Antibody recognition of a HEPN domain-containing protein

The target is a HEPN domain-containing protein from Morganellaceae, and the sequence studied may be a single domain of it.

Target sequence: MADFYLQLRTNSMTLKNLETHEEYTAEGEFSSSRLIIGDFYVAQSLLVQLIDAMKLNVRLPLTTHHRIVIQALEKNEGGLSPVEVRLLEEITVAAFNHKLKKVIVSHDELPMPQRQAEELLENN

The binder is an antibody Fv, a pair of heavy-chain and light-chain variable domains.

Starting design: VH: EVQLVQSGAEVKKPGESLKISCKGSGYTFTIILLGWVRQMPGKGLEWMGIIQLIFGGTRYSPSFQGQVTISADKSITTAYLQWSSLKASDTAMYYCARGLLGLYFEYWGQGTLVTVSS VL: DIVMTQTPLSSPVTLGQPASISCRSSQSLMFLLNRYKLSWLQQRPGQPPRLLIYDSYNRASGVPDRFSGSGAGTDFTLKISRVEAEDVGVYYCMQSLFTTKTFGGGTKVEIK

Predicted structure:
């Protein structure tokens, strides 16, 4: 089990392992002019690429379940709508092949220090 | 109020093409997944596929991949279901449905009855 | 594909009495802890389907509280506490855990 932090910016996403500090960034046309996630399937595909780059092997039957904090750092005026939160959850759970036991979506506008992200995962 | 209005009933012969429509109205369509569902006479519901209305991205049920085409015209908030060559086995009621919060089919069209017979 | 099996096929019920419909999936529908991607639809005669319950137990907007959903893992139940005449129709369960959605075969509720 490992803890992850996914940061979303316009057409860019970065996946960070909070324990090892390993991180990868992928770019693709998934945002719209108004929404951080416009193209649902492009966003999901990019996250799969990041997971594969980390060699998490989420498709193996005995792979451990992880925890993740997700944050949109752009196009988040006034916080994310319920639809946006659900789309982020669906994209992320699918990309991890359901190998997640906790998913937290943060509404904060600024990047979180590692301690704050770990506290969200611990305190649910 | 969100509404999905489908095109009218169709009577066709085998081998003919057909394109039926589903027009949405109401709130915003910027995060809309619209799905198509088949119901053969006296049978249950079958999911055919979905489209992202604005971006055109599609996903098909394996049973319908290559059998139909799902498309959209975002300028008029309309999705389409299309056959290049109808078969008698395509005789069914076809519903469009819109997912609640992007994932659930909360809103349904009235249905389009398609009859394919010699 | 996830296979959804409904029982009973038909449920004749006396007005004012409860009805219970079961749905079993071929694999767990757990999305996250205590969140299951199982929905219930109602189709009245001659009408399109209508969403009743999502995520196993949440009633959709405008659905009366006599409808309740429960279950976890692979076994789910829709209950109607007191059947009314307008509850006649076919009820379907649907899984939405994966991109490909699948429906149960349906349960017909009738007044006897």
């Amino acid at each position: 089990m490992a803890d992850f932090y996914l940061q979303l910016r316009t057409n860019s996403m970065t996946l960070k392992n909070l324990e090892t500090h390993e991180e990868y960034t992928a770019e693709g046309e998934f945002s719209s002019s108004r929404l951080i996630i416009g193209d649902f399937y492009v966003a999901q595909s990019l996250l799969v690429q990041l997971i594969d780059a980390m060699k998490l092997n989420v498709r193996l039957p005995l792979t451990t379940h992880h925890r993740i904090v997700i944050q949109a750092l752009e196009k988040n005026e006034g916080g994310l709508s319920p639809v946006e939160v659900r789309l982020l959850e669906e994209i992320t759970v699918a990309a991890f092949n359901h190998k997640l036991k906790k998913v937290i979506v943060s509404h904060d506008e600024l990047p979180m220090p590692q301690r704050q992200a770990e506290e969200l995962l611990e305190n649910n | 109020e969100v509404q999905l209005v489908q095109s009218g009933a169709e009577v066709k012969k085998p081998g003919e093409s057909l394109k039926i429509s589903c027009k949405g109205s109401g709130y915003t369509f910027t995060i809309i997944l619209l799905g198509w569902v088949r119901q053969m006479p006296g049978k249950g519901l079958e999911w055919m596929g979905i489209i992202q209305l604005i971006f055109g991205g599609t996903r098909y049920s394996p049973s319908f991949q290559g059998q139909v085409t799902i498309s959209a015209d975002k300028s008029i908030t309309t999705a389409y279901l299309q056959w290049s060559s109808l078969k008698a086995s395509d005789t069914a009621m076809y519903y469009c449905a819109r997912g609640l919060l992007g994932l659930y089919f909360e809103y349904w069209g009235q249905g389009t009855l398609v009859t394919v017979s010699s | 594909d996830i296979v959804m099996t409904q029982t009973p096929l038909s449920s004749p019920v006396t007005l004012g009495q409860p009805a219970s419909i079961s749905c079993r999936s071929s694999q767990s529908l757990m999305f996250l802890l205590n969140r299951y991607k199982l929905s219930w639809l109602q189709q009245r005669p001659g009408q399109p389907p209508r969403l009743l319950i999502y995520d196993s137990y949440n009633r959709a907007s405008g659905v009366p509280d006599r409808f309740s959903g429960s279950g976890a893992g692979t076994d789910f139940t829709l209950k109607i506490s007191r059947v009314e005449a307008e509850d006649v129709g076919v009820y379907y369960c649907m899984q939405s855990l994966f991109t490909t959605k699948t429906f149960g075969g349906g349960t017909k509720v009738e007044i006897k």

Residues are numbered sequentially along each chain, not by an antibody convention. All structures and outcomes here are computed predictions, and none has been measured.

The site centers on a target helix that presents charged R86, E89 and E90 beside nonpolar L87 and V93. On one side, the heavy chain meets target G38, D39, F40 and Y41, where a loop runs into another helix. On the other, the light chain reaches a loop bearing target H98. Each mutant is made from the running best, initially the starting design, and compared with it.

Mutant 1. Heavy-chain F55->I changes a CDR-H2 residue whose ring lies against target G38 and D39. The calculation strongly disfavors it. No reliable binding pose emerges, so the isoleucine's contacts are unknown. A flat ring may cover the exposed backbone around a glycine better than an aliphatic side chain can.

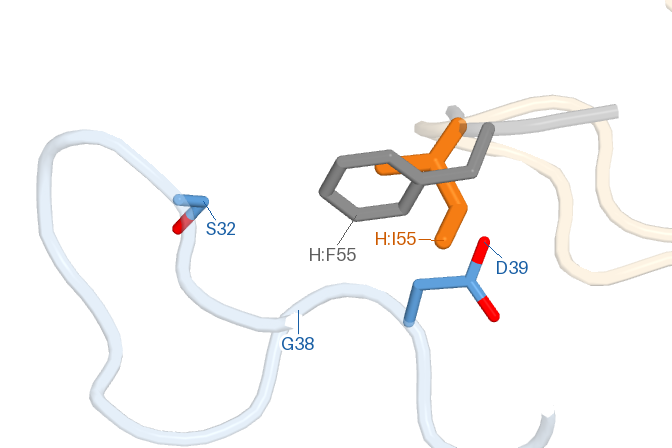
Heavy-chain F55->I is shown with the old side chain in gray, the new one in orange, and target S32, G38 and D39 in blue. Only one of the repeated predictions is pictured each time, with dashes for its possible hydrogen bonds; the text goes by what most predictions agree on, which may be fewer bonds.

Mutant 2. Light-chain R35->Q replaces a CDR-L1 arginine that forms a salt bridge with target E89 while lying near the like charge of target R86. This is expected to hurt greatly, and the antibody can no longer be placed with confidence. The salt bridge is probably worth more than any repulsion that a neutral side chain relieves.

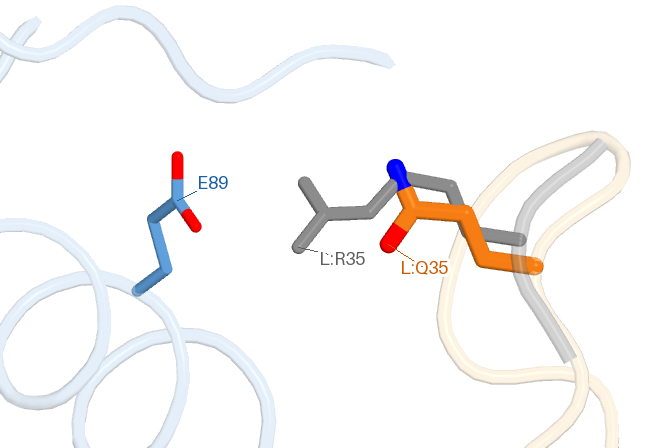
Light-chain R35->Q is shown beside target E89.

Mutant 3. Light-chain F31->N alters a CDR-L1 ring that rests across target E89, E90 and V93. The change is computed to be highly unfavorable. With the pose uncertain, one can only infer that a small amide poorly replaces a broad nonpolar face over the valine and the glutamates' methylene groups.

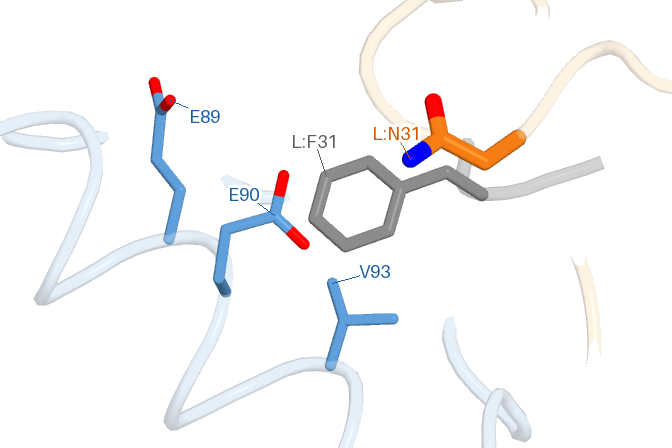
Light-chain F31->N appears with target E89, E90 and V93.

Mutant 4. Light-chain T99->Q lengthens a CDR-L3 residue that has no consistent contact with the target. It is strongly favored by the calculation, and this mutant becomes the running best. The glutamine packs against target F40 and hydrogen-bonds to target Q44, while heavy-chain I31 gains contact with target I37. The extra length plausibly carries a polar group across a gap that threonine cannot span.

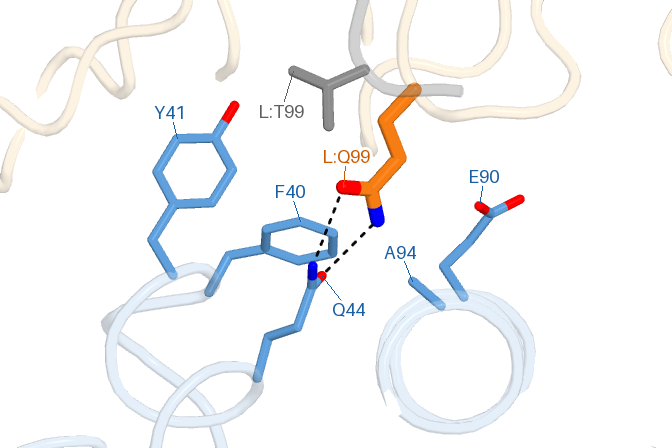
Light-chain T99->Q is drawn among target F40, Y41, Q44, E90 and A94.

Mutant 5. Light-chain F98->T changes the neighboring CDR-L3 residue, which leans on target H98. The calculation disfavors it heavily and yields no dependable pose. Threonine is probably too small to reproduce the contact between two rings.

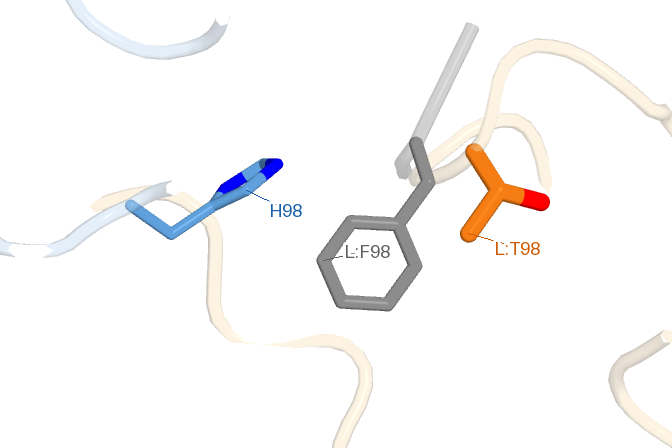
Light-chain F98->T is shown with target H98.

Mutant 6. Heavy-chain Q52->Y replaces a CDR-H2 glutamine that hydrogen-bonds to target D39 and the backbone of target F40, and packs against target F40 and Y41. The result is computed to be very unfavorable, with no trustworthy arrangement of the complex. A bulky, rigid tyrosine likely cannot meet the hydrogen-bond geometry that suits the amide.

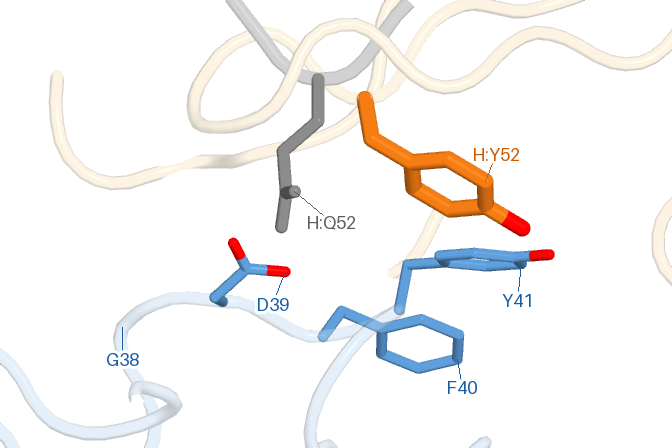
Heavy-chain Q52->Y appears beside target G38, D39, F40 and Y41.

Mutant 7. Light-chain Y54->L concerns a framework residue that only grazes target R86. It is computed to be about neutral, and the running best keeps its tyrosine. Leucine makes no persistent target contact, which suggests that the original touch contributes little.

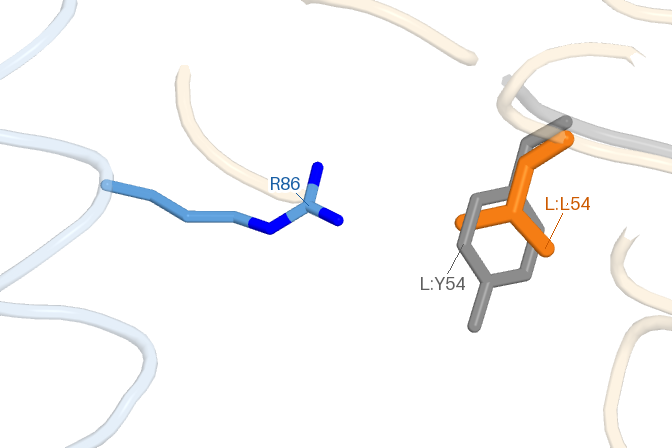
Light-chain Y54->L is drawn with target R86.

Mutant 8. Light-chain F31->R puts a positive charge in place of the ring covering target E89, E90 and V93. It is expected to hurt severely. No confident placement results, despite the nearby acids. Taken with the asparagine mutant, this suggests that nonpolar coverage matters more here than polar or charge pairing.

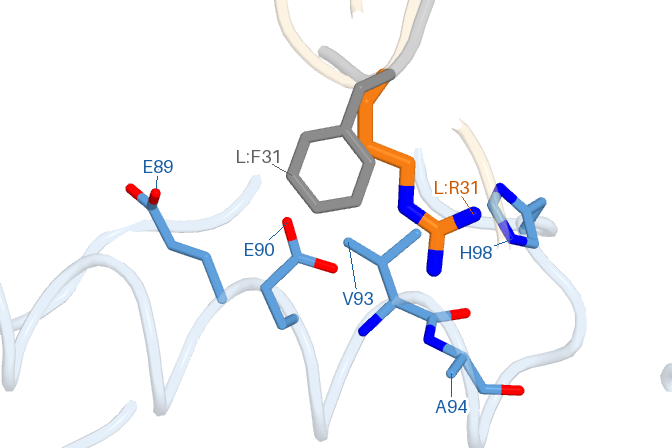
Light-chain F31->R is laid onto the earlier design's pose, with target E89, E90, V93, A94 and H98.

Mutant 9. Light-chain L32->I moves the branch point of a CDR-L1 side chain that touches target V93 and V103 in the running best. The calculation strongly disfavors the isomer. Isoleucine keeps only the V93 contact. Farther away, heavy-chain I31 loses target I37 and G38, and heavy-chain Q52 trades its hydrogen bond with target D39 for one with the G38 backbone. Branching nearer the main chain may spoil the local fit and shift how the whole antibody sits.

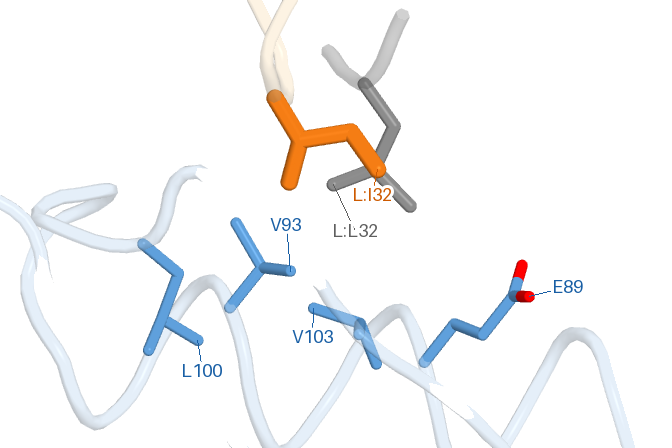
Light-chain L32->I is shown with target E89, V93, L100 and V103.

Mutant 10. Light-chain L33->P changes the next CDR-L1 residue, which makes no lasting target contact. The change is expected to help and joins light-chain Q99 in the running best. Proline rests against target K101, although heavy-chain I31 gives up its contact with target G38. The gain may come from the new packing, from proline restraining the loop in a suitable shape, or from both.

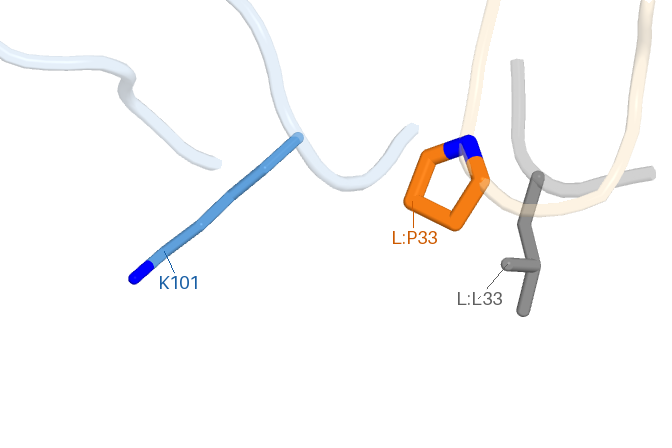
Light-chain L33->P appears beside target K101.

Mutant 11. Heavy-chain L101->T replaces a CDR-H3 leucine in light contact with target V83 and R86. It is computed to be highly unfavorable. Yet threonine hydrogen-bonds to target E90, light-chain L32 gains target L100, and light-chain K37 is no longer close to the like charge of target R86. These contacts do not explain the outcome. Possibly leucine supports the loop's shape, or burying a hydroxyl costs more than its bond returns.

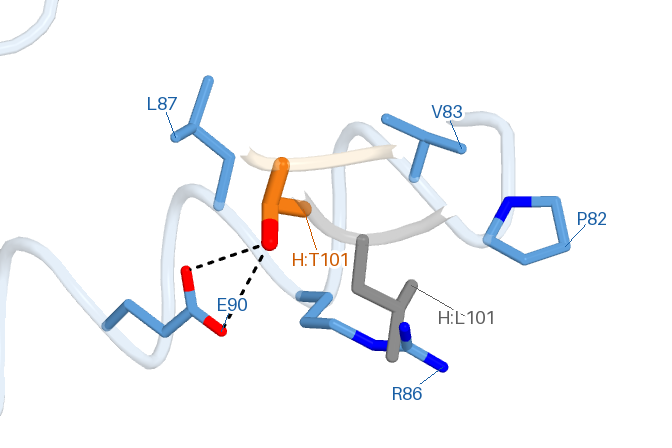
Heavy-chain L101->T is drawn with target P82, V83, R86, L87 and E90.

Mutant 12. Heavy-chain L103->I alters a CDR-H3 residue that lies against target E90 in the running best. This is expected to hurt considerably. Isoleucine merely brushes target R86. Although light-chain L32 gains target L100, heavy-chain I31 loses target I37, light-chain F98 loses target H98, and light-chain Q99 loses its hydrogen bond to target Q44. A misfit at the central helix appears to spread to both flanks.

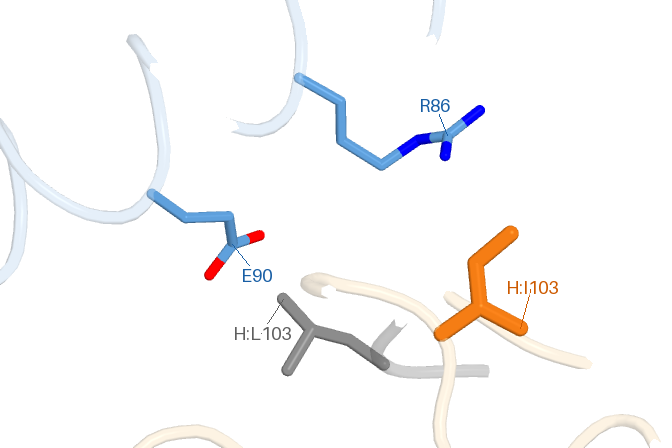
Heavy-chain L103->I is shown with target R86 and E90.

Mutant 13. Heavy-chain F55->L returns to the ring over target G38 and D39. The calculation disfavors it by a wide margin. Leucine retains D39 but leaves G38, while light-chain L32 picks up target L100. Both aliphatic replacements thus fare badly, suggesting that the ring's breadth and flatness matter beyond its hydrophobicity.

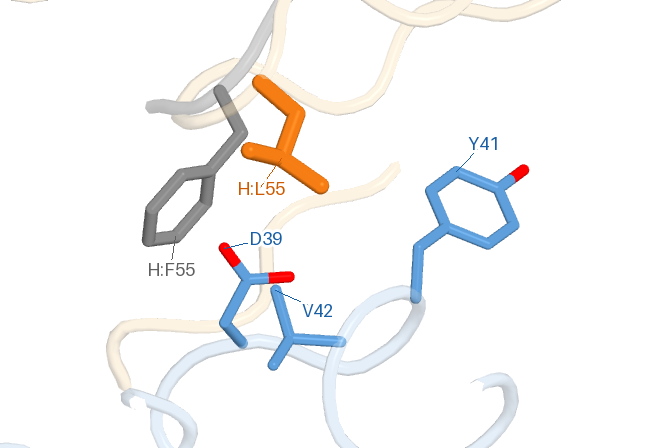
Heavy-chain F55->L is shown with the old binder laid onto the new pose, beside target D39, Y41 and V42.

Mutant 14. Heavy-chain L103->V shortens the CDR-H3 side chain resting on target E90. The change is computed to be very unfavorable. Valine makes only glancing contact with target R86, and light-chain Q99 again loses its bond to target Q44. Heavy-chain I31 exchanges target I37 for F40, and light-chain L32 gains target L100. Valine and isoleucine both branch at the beta carbon, so leucine's more distant branch probably provides the fit.

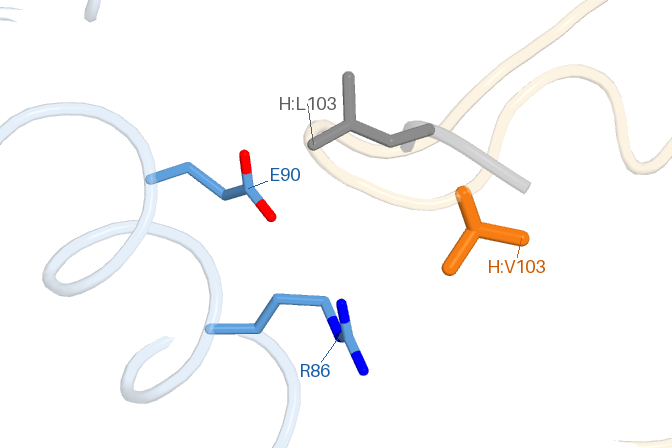
Heavy-chain L103->V appears with target R86 and E90.

The best design overall is mutant 10, carrying light-chain T99->Q + L33->P. The calculation strongly favors it over the starting design and predicts its interface with confidence.

Final design: VH: EVQLVQSGAEVKKPGESLKISCKGSGYTFTIILLGWVRQMPGKGLEWMGIIQLIFGGTRYSPSFQGQVTISADKSITTAYLQWSSLKASDTAMYYCARGLLGLYFEYWGQGTLVTVSS VL: DIVMTQTPLSSPVTLGQPASISCRSSQSLMFLPNRYKLSWLQQRPGQPPRLLIYDSYNRASGVPDRFSGSGAGTDFTLKISRVEAEDVGVYYCMQSLFQTKTFGGGTKVEIK

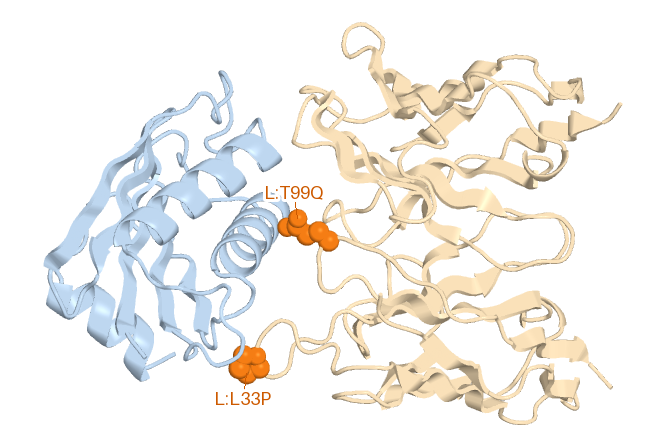
The whole final complex is shown with the target in pale blue, the binder in pale orange, and the side chains of light-chain T99->Q + L33->P as orange spheres.

Against this target, the predictions favor closely fitted nonpolar side chains over the central helix, bordered by complementary charges. An aromatic ring at light-chain 31 covers target E89, E90 and V93, leucine at light-chain 32 spans target V93 and V103, and leucine at heavy-chain 103 meets target E90, with another leucine preferred at heavy-chain 101. Light-chain R35, K37 and D55 pair with target E89, E90 and R86 respectively, although only R35 is tested by a change.

On the flanks, the predictions favor rings at heavy-chain 55, over target G38 and D39, and at light-chain 98, against target H98. They favor glutamines at heavy-chain 52 and light-chain 99 for hydrogen bonds around target D39, F40 and Q44, and proline at light-chain 33 beside target K101. Both predicted gains arise at loop positions that previously lacked steady contact. The changes to avoid are replacing the packed rings with nonaromatic side chains, exchanging the interface leucines for beta-branched residues, neutralizing light-chain R35, and putting a bulky ring at heavy-chain 52.